The target is sporulation initiation phosphotransferase F, a bacterial protein of the response regulator family. Its binding site combines a largely hydrophobic helix face with neighbouring strand ends and loops that carry polar and charged groups. The binder is a 64-residue minibinder of three helices.

Target sequence: MARILLVDDEPSVRLFYSAVLADEGYDVVEAPSGAEALRLLDAEPPDLIVLDIRLRSQSGLELLQHIASHPARVPVIILTAYASFQDDYTTWLAESYVLKSSDPTEFLAEVHRVLDRRMGRSANLPLRPRNTVSDALFPPSS

Starting binder sequence: MPDSRDFLRWIRRDPGAFLRFKRERAHEYYERGMSDDELKIRTFFAFLREQLEELERERRRRAR

Structure prediction before any mutation:
């Protein structure tokens, strides 16, 4: 069972997405702040971090940089209400950038995709790797 | 504080609640220049906040 660290400082939104992930069978650990997220990352690295980059107490982009440099190499999905950060090169350290919605379908698809890639990294894995950051820079069609 | 399973169960107790909330209340969150997607997100967050407040009130009432 994959373990997901959910980082969001809005309690009702955090509870909603935690429930959505738990319904899919994931083990969810919640962090209301970047500081708590880093403590949890150090204590027991998760299989995935879901991060809102708009955290009231600190810059989520700085947190993303810290997570990306952490030796555990935990993949990050950005889940946020703010589309304007997609143009910031720092967000390209994440596996995906997903906008919050009352319909969690796209979010869950990205969670499944990223976890399948991480947990099924054997030589015969059928999953085709998607580099979402590279695809944003060099789209398949021009 | 309710856990995530309690919260989801609470929301699901009335499956039409968000649609009614959006129909009746979304205009309260509109600001000039706001896209439809921005309005949907703000309305949804407002709905979640009110649902959590209602659940917390209900839990305090039961604890008496």
């Amino acid at each position: 069972m994959a373990r997901i660290l959910l980082v969001d400082d809005e309690p009702s939104v955090r509870l909603f997405y935690s429930a959505v992930l738990a319904d899919e069978g994931y083990d969810v650990v919640e962090a209301p702040s970047g500081a708590e997220a880093l403590r949890l990352l150090d204590a027991e690295p998760p299989d995935l971090i879901v991060l809102d980059i708009r955290l009231r107490s600190q810059s989520g982009l700085e947190l993303l940089q810290h997570i990306a440099s952490h030796p555990a190499r935990v993949p990050v999905i950005i889940l946020t209400a703010y589309a304007s950060f997609q143009d910031d090169y720092t967000t390209w350290l994440a596996e995906s950038y997903v906008l919050k919605s009352s319909d969690p379908t796209e979010f869950l698809a990205e969670v499944h995709r990223v976890l399948d890639r991480r947990m099924g990294r054997s030589a015969n894995l059928p999953l085709r790797p998607r580099n979402t950051v590279s695809d944003a820079l060099f789209p398949p069609s021009s | 504080m309710p856990d995530s399973r309690d919260f989801l169960r609470w929301i699901r107790r009335d499956p039409g609640a968000f649609l009614r909330f959006k129909r009746e209340r979304a205009h309260e969150y509109y600001e000039r220049g706001m896209s439809d997607d921005e309005l949907k997100i703000r309305t949804f967050f407002a709905f979640l906040r009110e649902q959590l407040e209602e659940l917390e009130r209900e839990r305090r009432r039961r604890a008496r």

At the outset, binder helices 1 and 3 lie against the target helix spanning Pro11 to Asp23, while helices 2 and 3 reach the target loop from Lys100 to Ser102. All structures and binding effects described here are computed rather than measured. Each step makes a substitution in the binder and compares it with the baseline, the best design up to that point.

## Step 1: Lys40Tyr

Lys40, in helix 3, has no persistent contact with the target. In the modelled complex, the Lys40Tyr variant binds about as favorably as the baseline, and lysine stays. The tyrosine hydrogen-bonds to target Ser102, while binder Arg42 gains a hydrogen bond to target Tyr82 and binder Arg49 a salt bridge to target Glu10. These added contacts bring no evident net benefit.

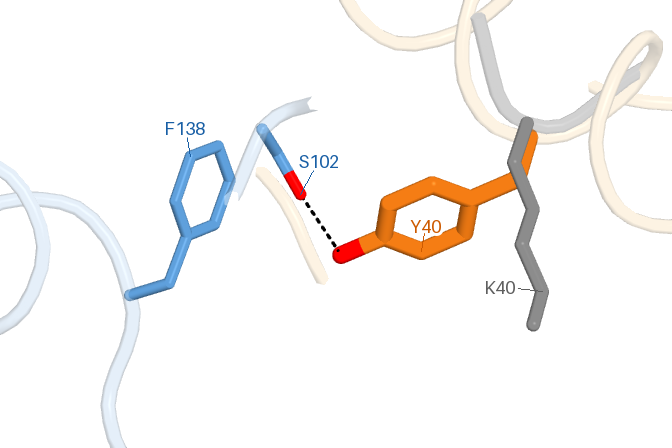
Lys40Tyr, with the old binder laid onto the new pose, the old side chain in gray, the new in orange, and target Ser102 and Phe138 in blue. These views use one predicted model apiece and draw its polar contacts as dashes; the text follows the consensus of the predictions, so the two can differ.

## Step 2: Leu48Val

Leu48, in helix 3, rests against target Ser12, Val13 and Phe16. Taken on its own, Leu48Val is predicted to disfavor binding and is set aside. The variant cannot be placed reliably on the target. Valine is shorter and less suited to a helix, so it probably fills this hydrophobic patch less well.

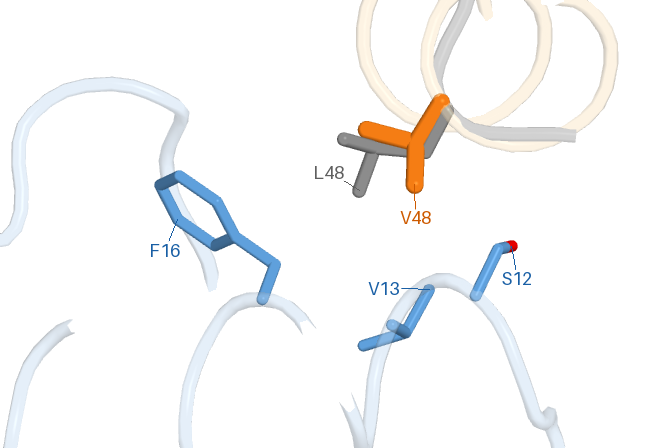
Leu48Val, laid onto the earlier design's pose, beside target Ser12, Val13 and Phe16.

## Step 3: Phe45Glu

Phe45, in helix 3, contacts target Val13, Ala81 and Lys100. Against the baseline, Phe45Glu is computed to bind far better, and it is carried forward.

The glutamate still touches Val13 and Lys100 and now forms a salt bridge with the lysine. This pairing, unavailable to phenylalanine, seems to outweigh the like charge of nearby target Asp52. Contacts also appear elsewhere, as binder Leu8, Ile41 and Arg42 meet target Phe16, Leu99 and Tyr82, respectively.

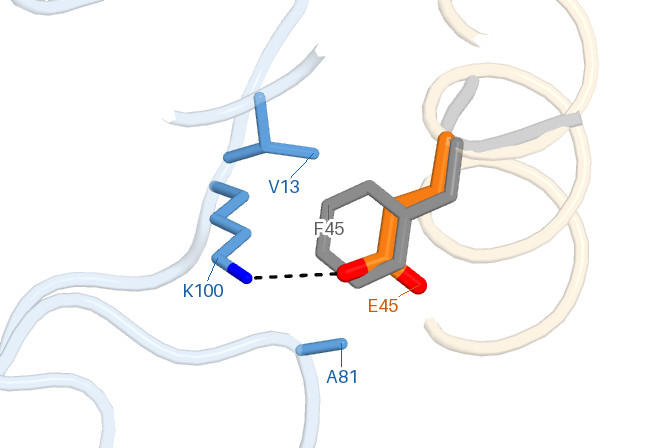
Phe45Glu with target Val13, Ala81 and Lys100, the old binder laid onto the new pose.

## Step 4: Phe18Ala

Phe18, in helix 2, lies against target Ser102. Phe18Ala is predicted to be a strongly affinity-reducing change and is not kept. No dependable bound arrangement emerges. The ring may both cover the target loop and brace the binder's helices, roles that a methyl group could hardly fill.

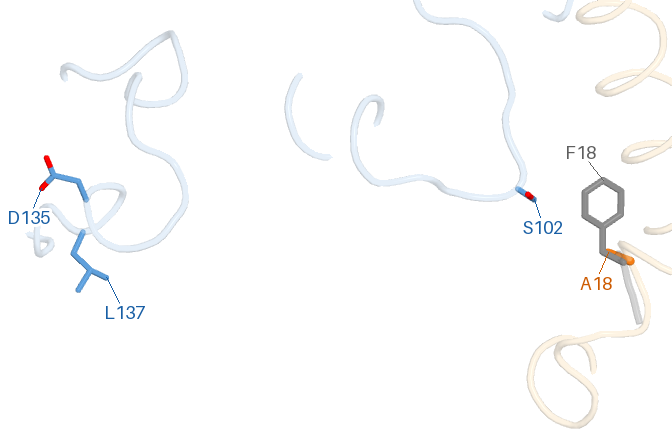
Phe18Ala with target Ser102, Asp135 and Leu137.

## Step 5: Ser4Leu

Ser4, early in helix 1, sits against target Leu15, Ser18 and Ala19. Carrying Ser4Leu, the modelled complex appears far less stable than the baseline, so serine remains. The variant's position on the target is uncertain. The two helices plausibly approach too closely here to accommodate leucine.

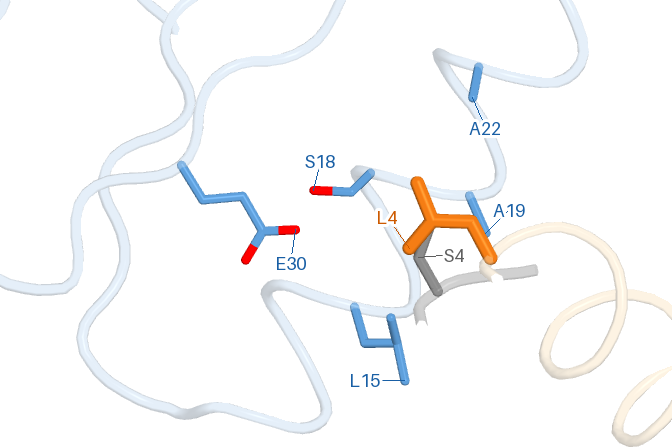
Ser4Leu with target Leu15, Ser18, Ala19, Ala22 and Glu30.

## Step 6: Leu19Glu

Leu19, in helix 2, makes no lasting contact with the target. In the computed complex, the Leu19Glu variant binds more favorably than the baseline, which now becomes Phe45Glu + Leu19Glu. The glutamate has no regular target partner either, so contacts do not explain the gain. One possibility is that it steadies its own helix by pairing with binder Lys22 or Arg23, a turn away.

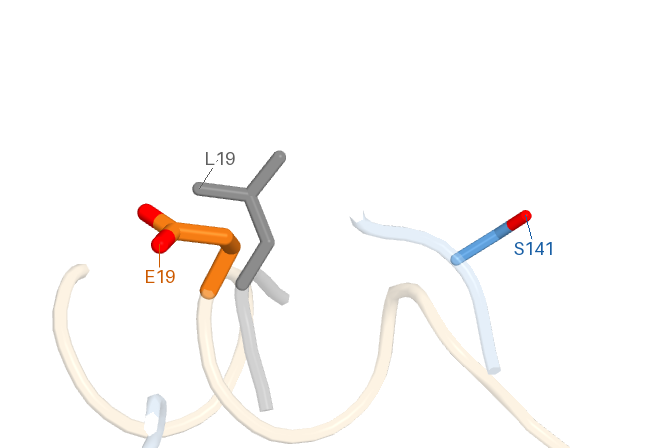
Leu19Glu with target Ser141.

## Step 7: Lys40Tyr

Lys40 still lacks a consistent target partner when Lys40Tyr is tried on the baseline with both new glutamates. Here the substitution is predicted to disfavor binding and is dropped. The tyrosine again hydrogen-bonds to target Ser102 and also leans on Ser101. These contacts do not account for the loss, but the contrast with step 1 suggests that the effect depends on the surrounding sequence.

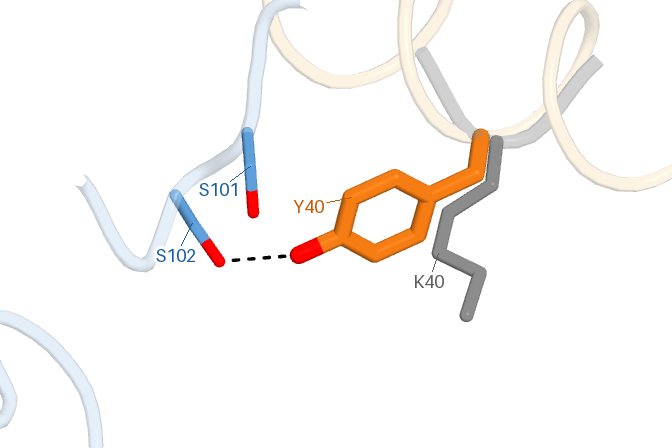
Lys40Tyr with target Ser101 and Ser102.

## Step 8: Ser4Leu

Ser4Leu is now tried with Leu19Glu present, again replacing the serine that meets target Leu15, Ser18 and Ala19. Relative to the baseline, predicted binding is far worse, and the variant is discarded. Once more it has no well-defined placement, consistent with crowding that a change in helix 2 does not relieve.

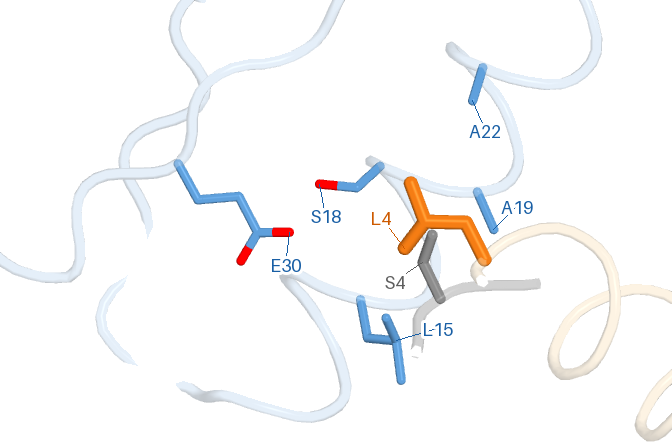
Ser4Leu beside target Leu15, Ser18, Ala19, Ala22 and Glu30.

## Step 9: Met34Leu

Met34 lies in the loop between helices 2 and 3, without sustained target contact. Met34Leu is computed to be affinity-neutral, and methionine stays. Leucine does not engage the target either, which is probably why this exchange of hydrophobic side chains matters little.

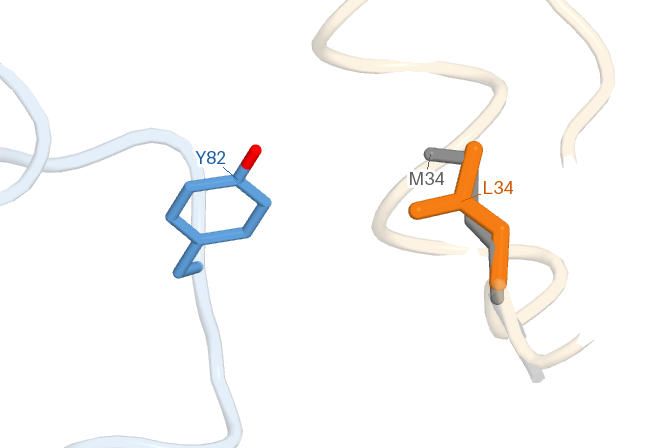
Met34Leu with target Tyr82.

## Step 10: Arg42Trp

Arg42, in helix 3, lies against target Tyr82 and hydrogen-bonds to it. With Arg42Trp, the predicted complex is far less stable than the baseline, so arginine is retained. Tryptophan holds no steady contact with the target, and binder Ile41 loses its contact with target Lys100. A rigid indole apparently cannot reproduce arginine's flexible reach and hydrogen-bonding geometry.

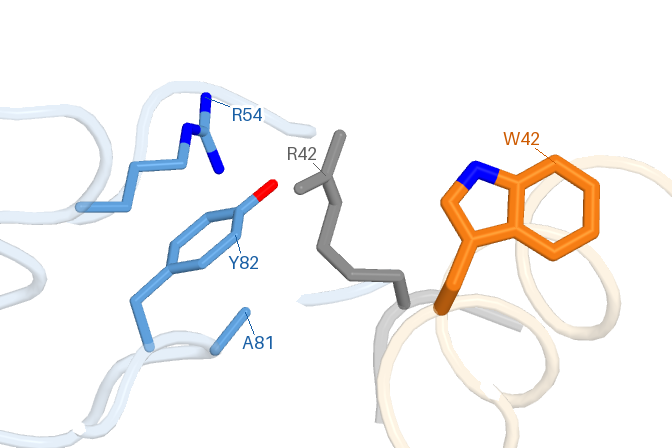
Arg42Trp with target Arg54, Ala81 and Tyr82.

## Step 11: Ser4Ile

Ser4Ile puts a β-branched side chain where serine meets target Leu15, Ser18 and Ala19. In the model, this variant binds far less favorably than the baseline and is not adopted. Isoleucine touches the same three residues, so the partners alone do not explain the loss. As with leucine, excess bulk or the missing hydroxyl is a plausible cause.

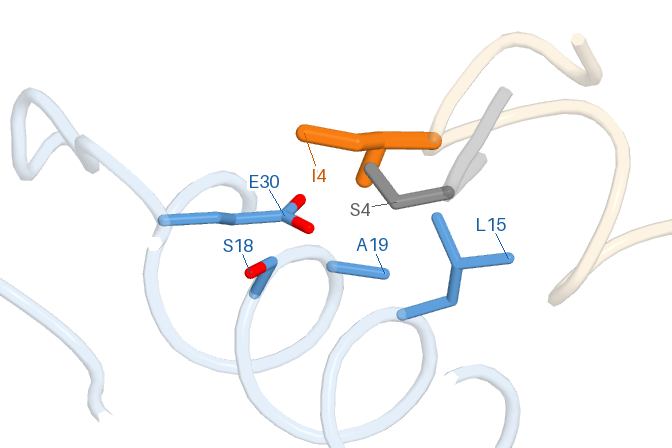
Ser4Ile with target Leu15, Ser18, Ala19 and Glu30.

## Step 12: Ile41Ser

Ile41, in helix 3, packs against target Ala81, Leu99 and Lys100. As a single change, Ile41Ser is predicted to favor binding strongly, and the baseline becomes Phe45Glu + Leu19Glu + Ile41Ser.

Serine keeps the Ala81 contact and hydrogen-bonds to the backbone of target Lys100. Binder Ile11, Glu38 and Phe44 also gain contacts with target Phe16, Tyr82 and Lys100, respectively. The smaller side chain probably lets the binder settle closer while satisfying a backbone polar group that isoleucine could only cover.

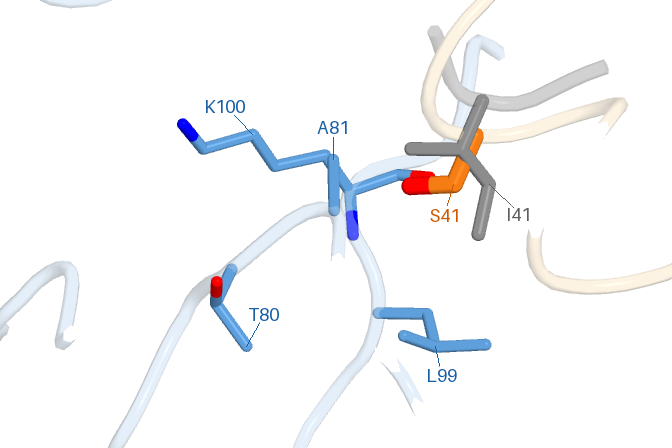
Ile41Ser with target Thr80, Ala81, Leu99 and Lys100.

## Step 13: Arg49Lys

Arg49, in helix 3, forms a salt bridge with target Glu10 and a backbone hydrogen bond to target Ser12. Compared with the baseline, Arg49Lys is equivalent in predicted binding, and arginine stays. Lysine preserves the backbone bond and touches Glu10 without the salt bridge. That bridge thus seems dispensable, at least while a long, positive side chain remains.

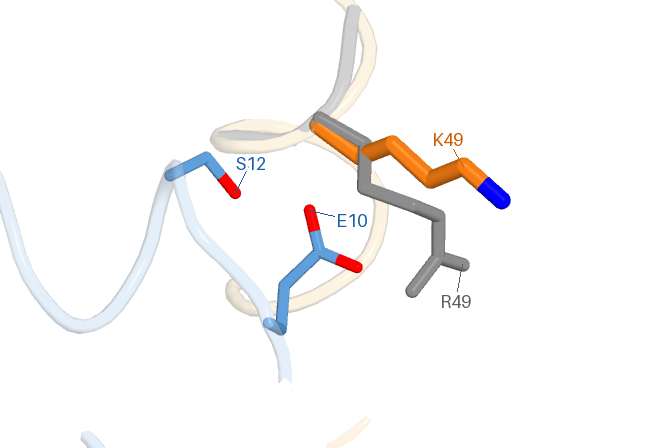
Arg49Lys with target Glu10 and Ser12.

## Step 14: Ser4Ile

Ser4Ile returns on the baseline containing Ser41, where binder Ser4 still faces target Leu15, Ser18 and Ala19. The change is predicted to reduce affinity sharply and is rejected. Isoleucine keeps those neighbours, but the binder moves. Its Leu8 gains target Val20 and Asp23, and its Asp37 gains target Tyr82, while its Phe7 leaves target Ser12 and its Glu38 leaves target Tyr82 and Ala83. Bulk at one tight spot appears able to disturb distant parts of the interface.

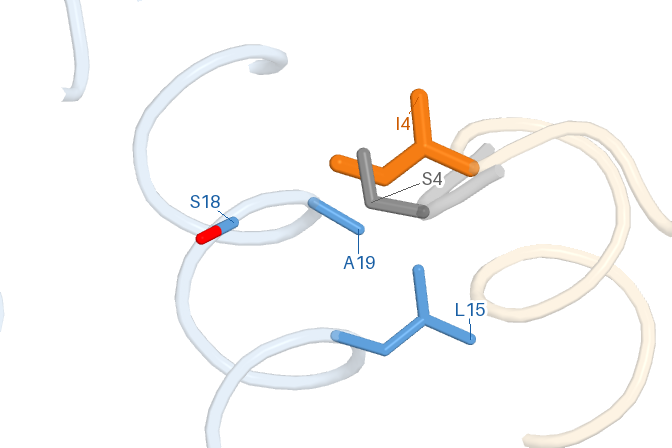
Ser4Ile with target Leu15, Ser18 and Ala19.

## Step 15: Pro2Ser

Pro2, in the loop preceding helix 1, only grazes target Leu15. Carrying Pro2Ser, the modelled complex appears about as stable as the baseline, which is unchanged. Serine makes no persistent target contact, suggesting that the proline's marginal one contributes little.

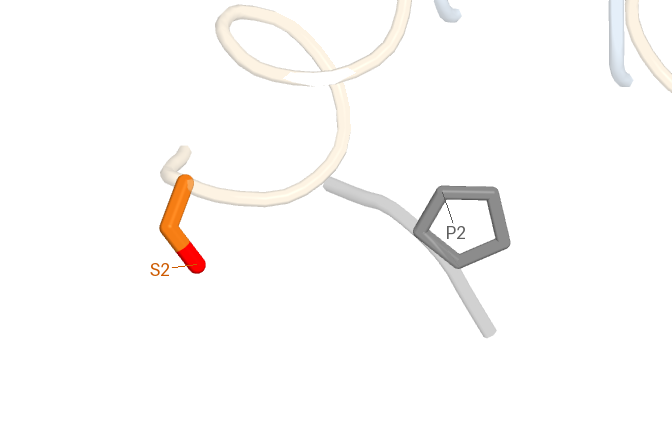
Pro2Ser, with the old binder laid onto the new pose and no target residue close enough to draw.

## Step 16: Phe7Val

Phe7, in helix 1, nestles against target Ser12, Leu15 and Phe16. In the computed complex, the Phe7Val variant binds far less favorably than the baseline, and phenylalanine is kept. Valine touches target Ala19 instead, and the binder is displaced. Its Ser4 loses target Leu15 and Ser18, and its Leu8 trades target Phe16 for Asp23. Binder Trp10 and Ile11 reach target Phe16 and Pro104, respectively, but apparently cannot make up for the ring's coverage of the helix face.

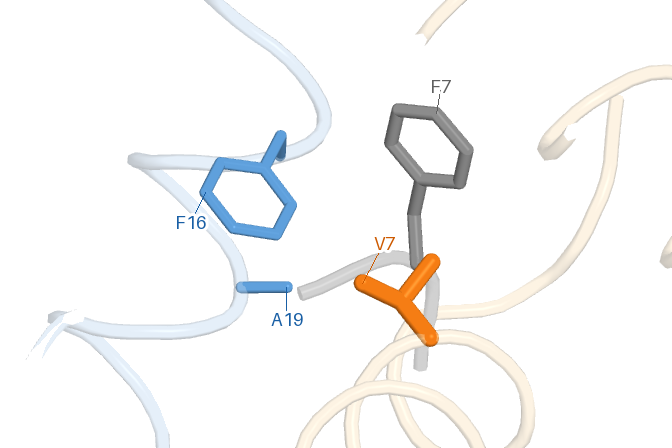
Phe7Val with target Phe16 and Ala19, the old binder laid onto the new pose.

## Step 17: Asp37Gln

Asp37, near the start of helix 3, just brushes target Leu99. By itself, Asp37Gln is predicted to be binding-neutral and is not carried forward. The longer glutamine rests more fully on Leu99, but this contact may be too peripheral to matter.

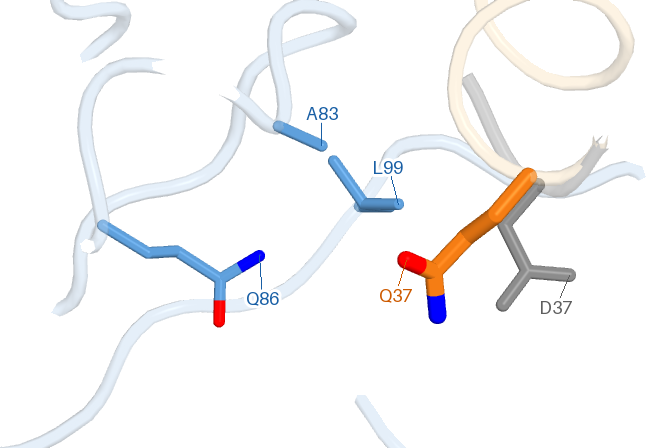
Asp37Gln with target Ala83, Gln86 and Leu99.

## Step 18: Arg49Tyr

Arg49Tyr replaces the arginine that pairs with target Glu10 and makes a backbone hydrogen bond to target Ser12. Against the baseline, computed binding is far worse, so arginine remains. Tyrosine loses both interactions and only skims Ser12. The binder shifts, gaining contacts through its Leu8 and Asp37, while its Ser4, Phe7 and Glu38 part from target Ser18, Ser12 and Tyr82, respectively. Together with the tolerance of lysine, this suggests a need for a flexible, positive side chain near Glu10.

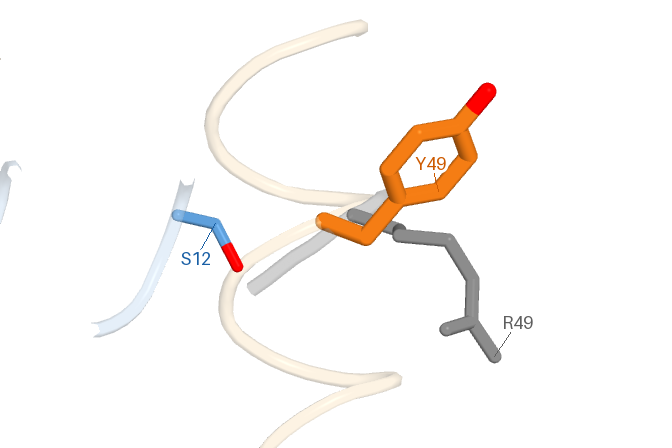
Arg49Tyr with target Ser12, the old binder laid onto the new pose.

## The resulting design and the target's preferences

The best design overall is Leu19Glu + Ile41Ser + Phe45Glu. It is predicted to bind far better than the starting design, and its interface is modelled with confidence.

Final binder sequence: MPDSRDFLRWIRRDPGAFERFKRERAHEYYERGMSDDELKSRTFEAFLREQLEELERERRRRAR

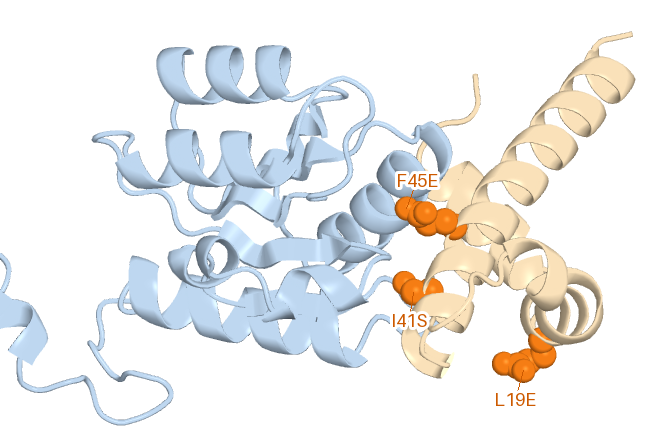
The whole final complex, with the target in pale blue, the binder in pale orange, and the substituted side chains Glu19, Ser41 and Glu45 as orange spheres.

Over the target helix, the predictions favor large hydrophobic side chains at binder Phe7 and Leu48, where valine is a poor replacement. Binder Leu8, Ile11, Phe44 and Leu52 extend this surface, and Arg12 pairs with target Asp23, although none of these is varied. Position 4 is best left as a small serine, since leucine and isoleucine are strongly disfavored on every baseline tried. Binder Phe18, beside target Ser102, should keep its bulk.

Along the target loops, the predictions otherwise favor matched polar groups on helix 3. These are a small hydrogen-bonding residue at 41 for the backbone of target Lys100, glutamate at 45 for that lysine's charge, arginine at 42 for target Tyr82, and arginine or lysine at 49 near target Glu10. The aromatic residues examined at 42, 45 and 49 are best avoided, as is isoleucine at 41.

Outside these contacts, the predictions prefer glutamate to leucine at binder position 19 and are indifferent to the substitutions tried at 2, 34 and 37. Tyrosine at 40 adds a hydrogen bond yet is neutral or unfavorable, so an extra contact alone is no reason to expect tighter binding.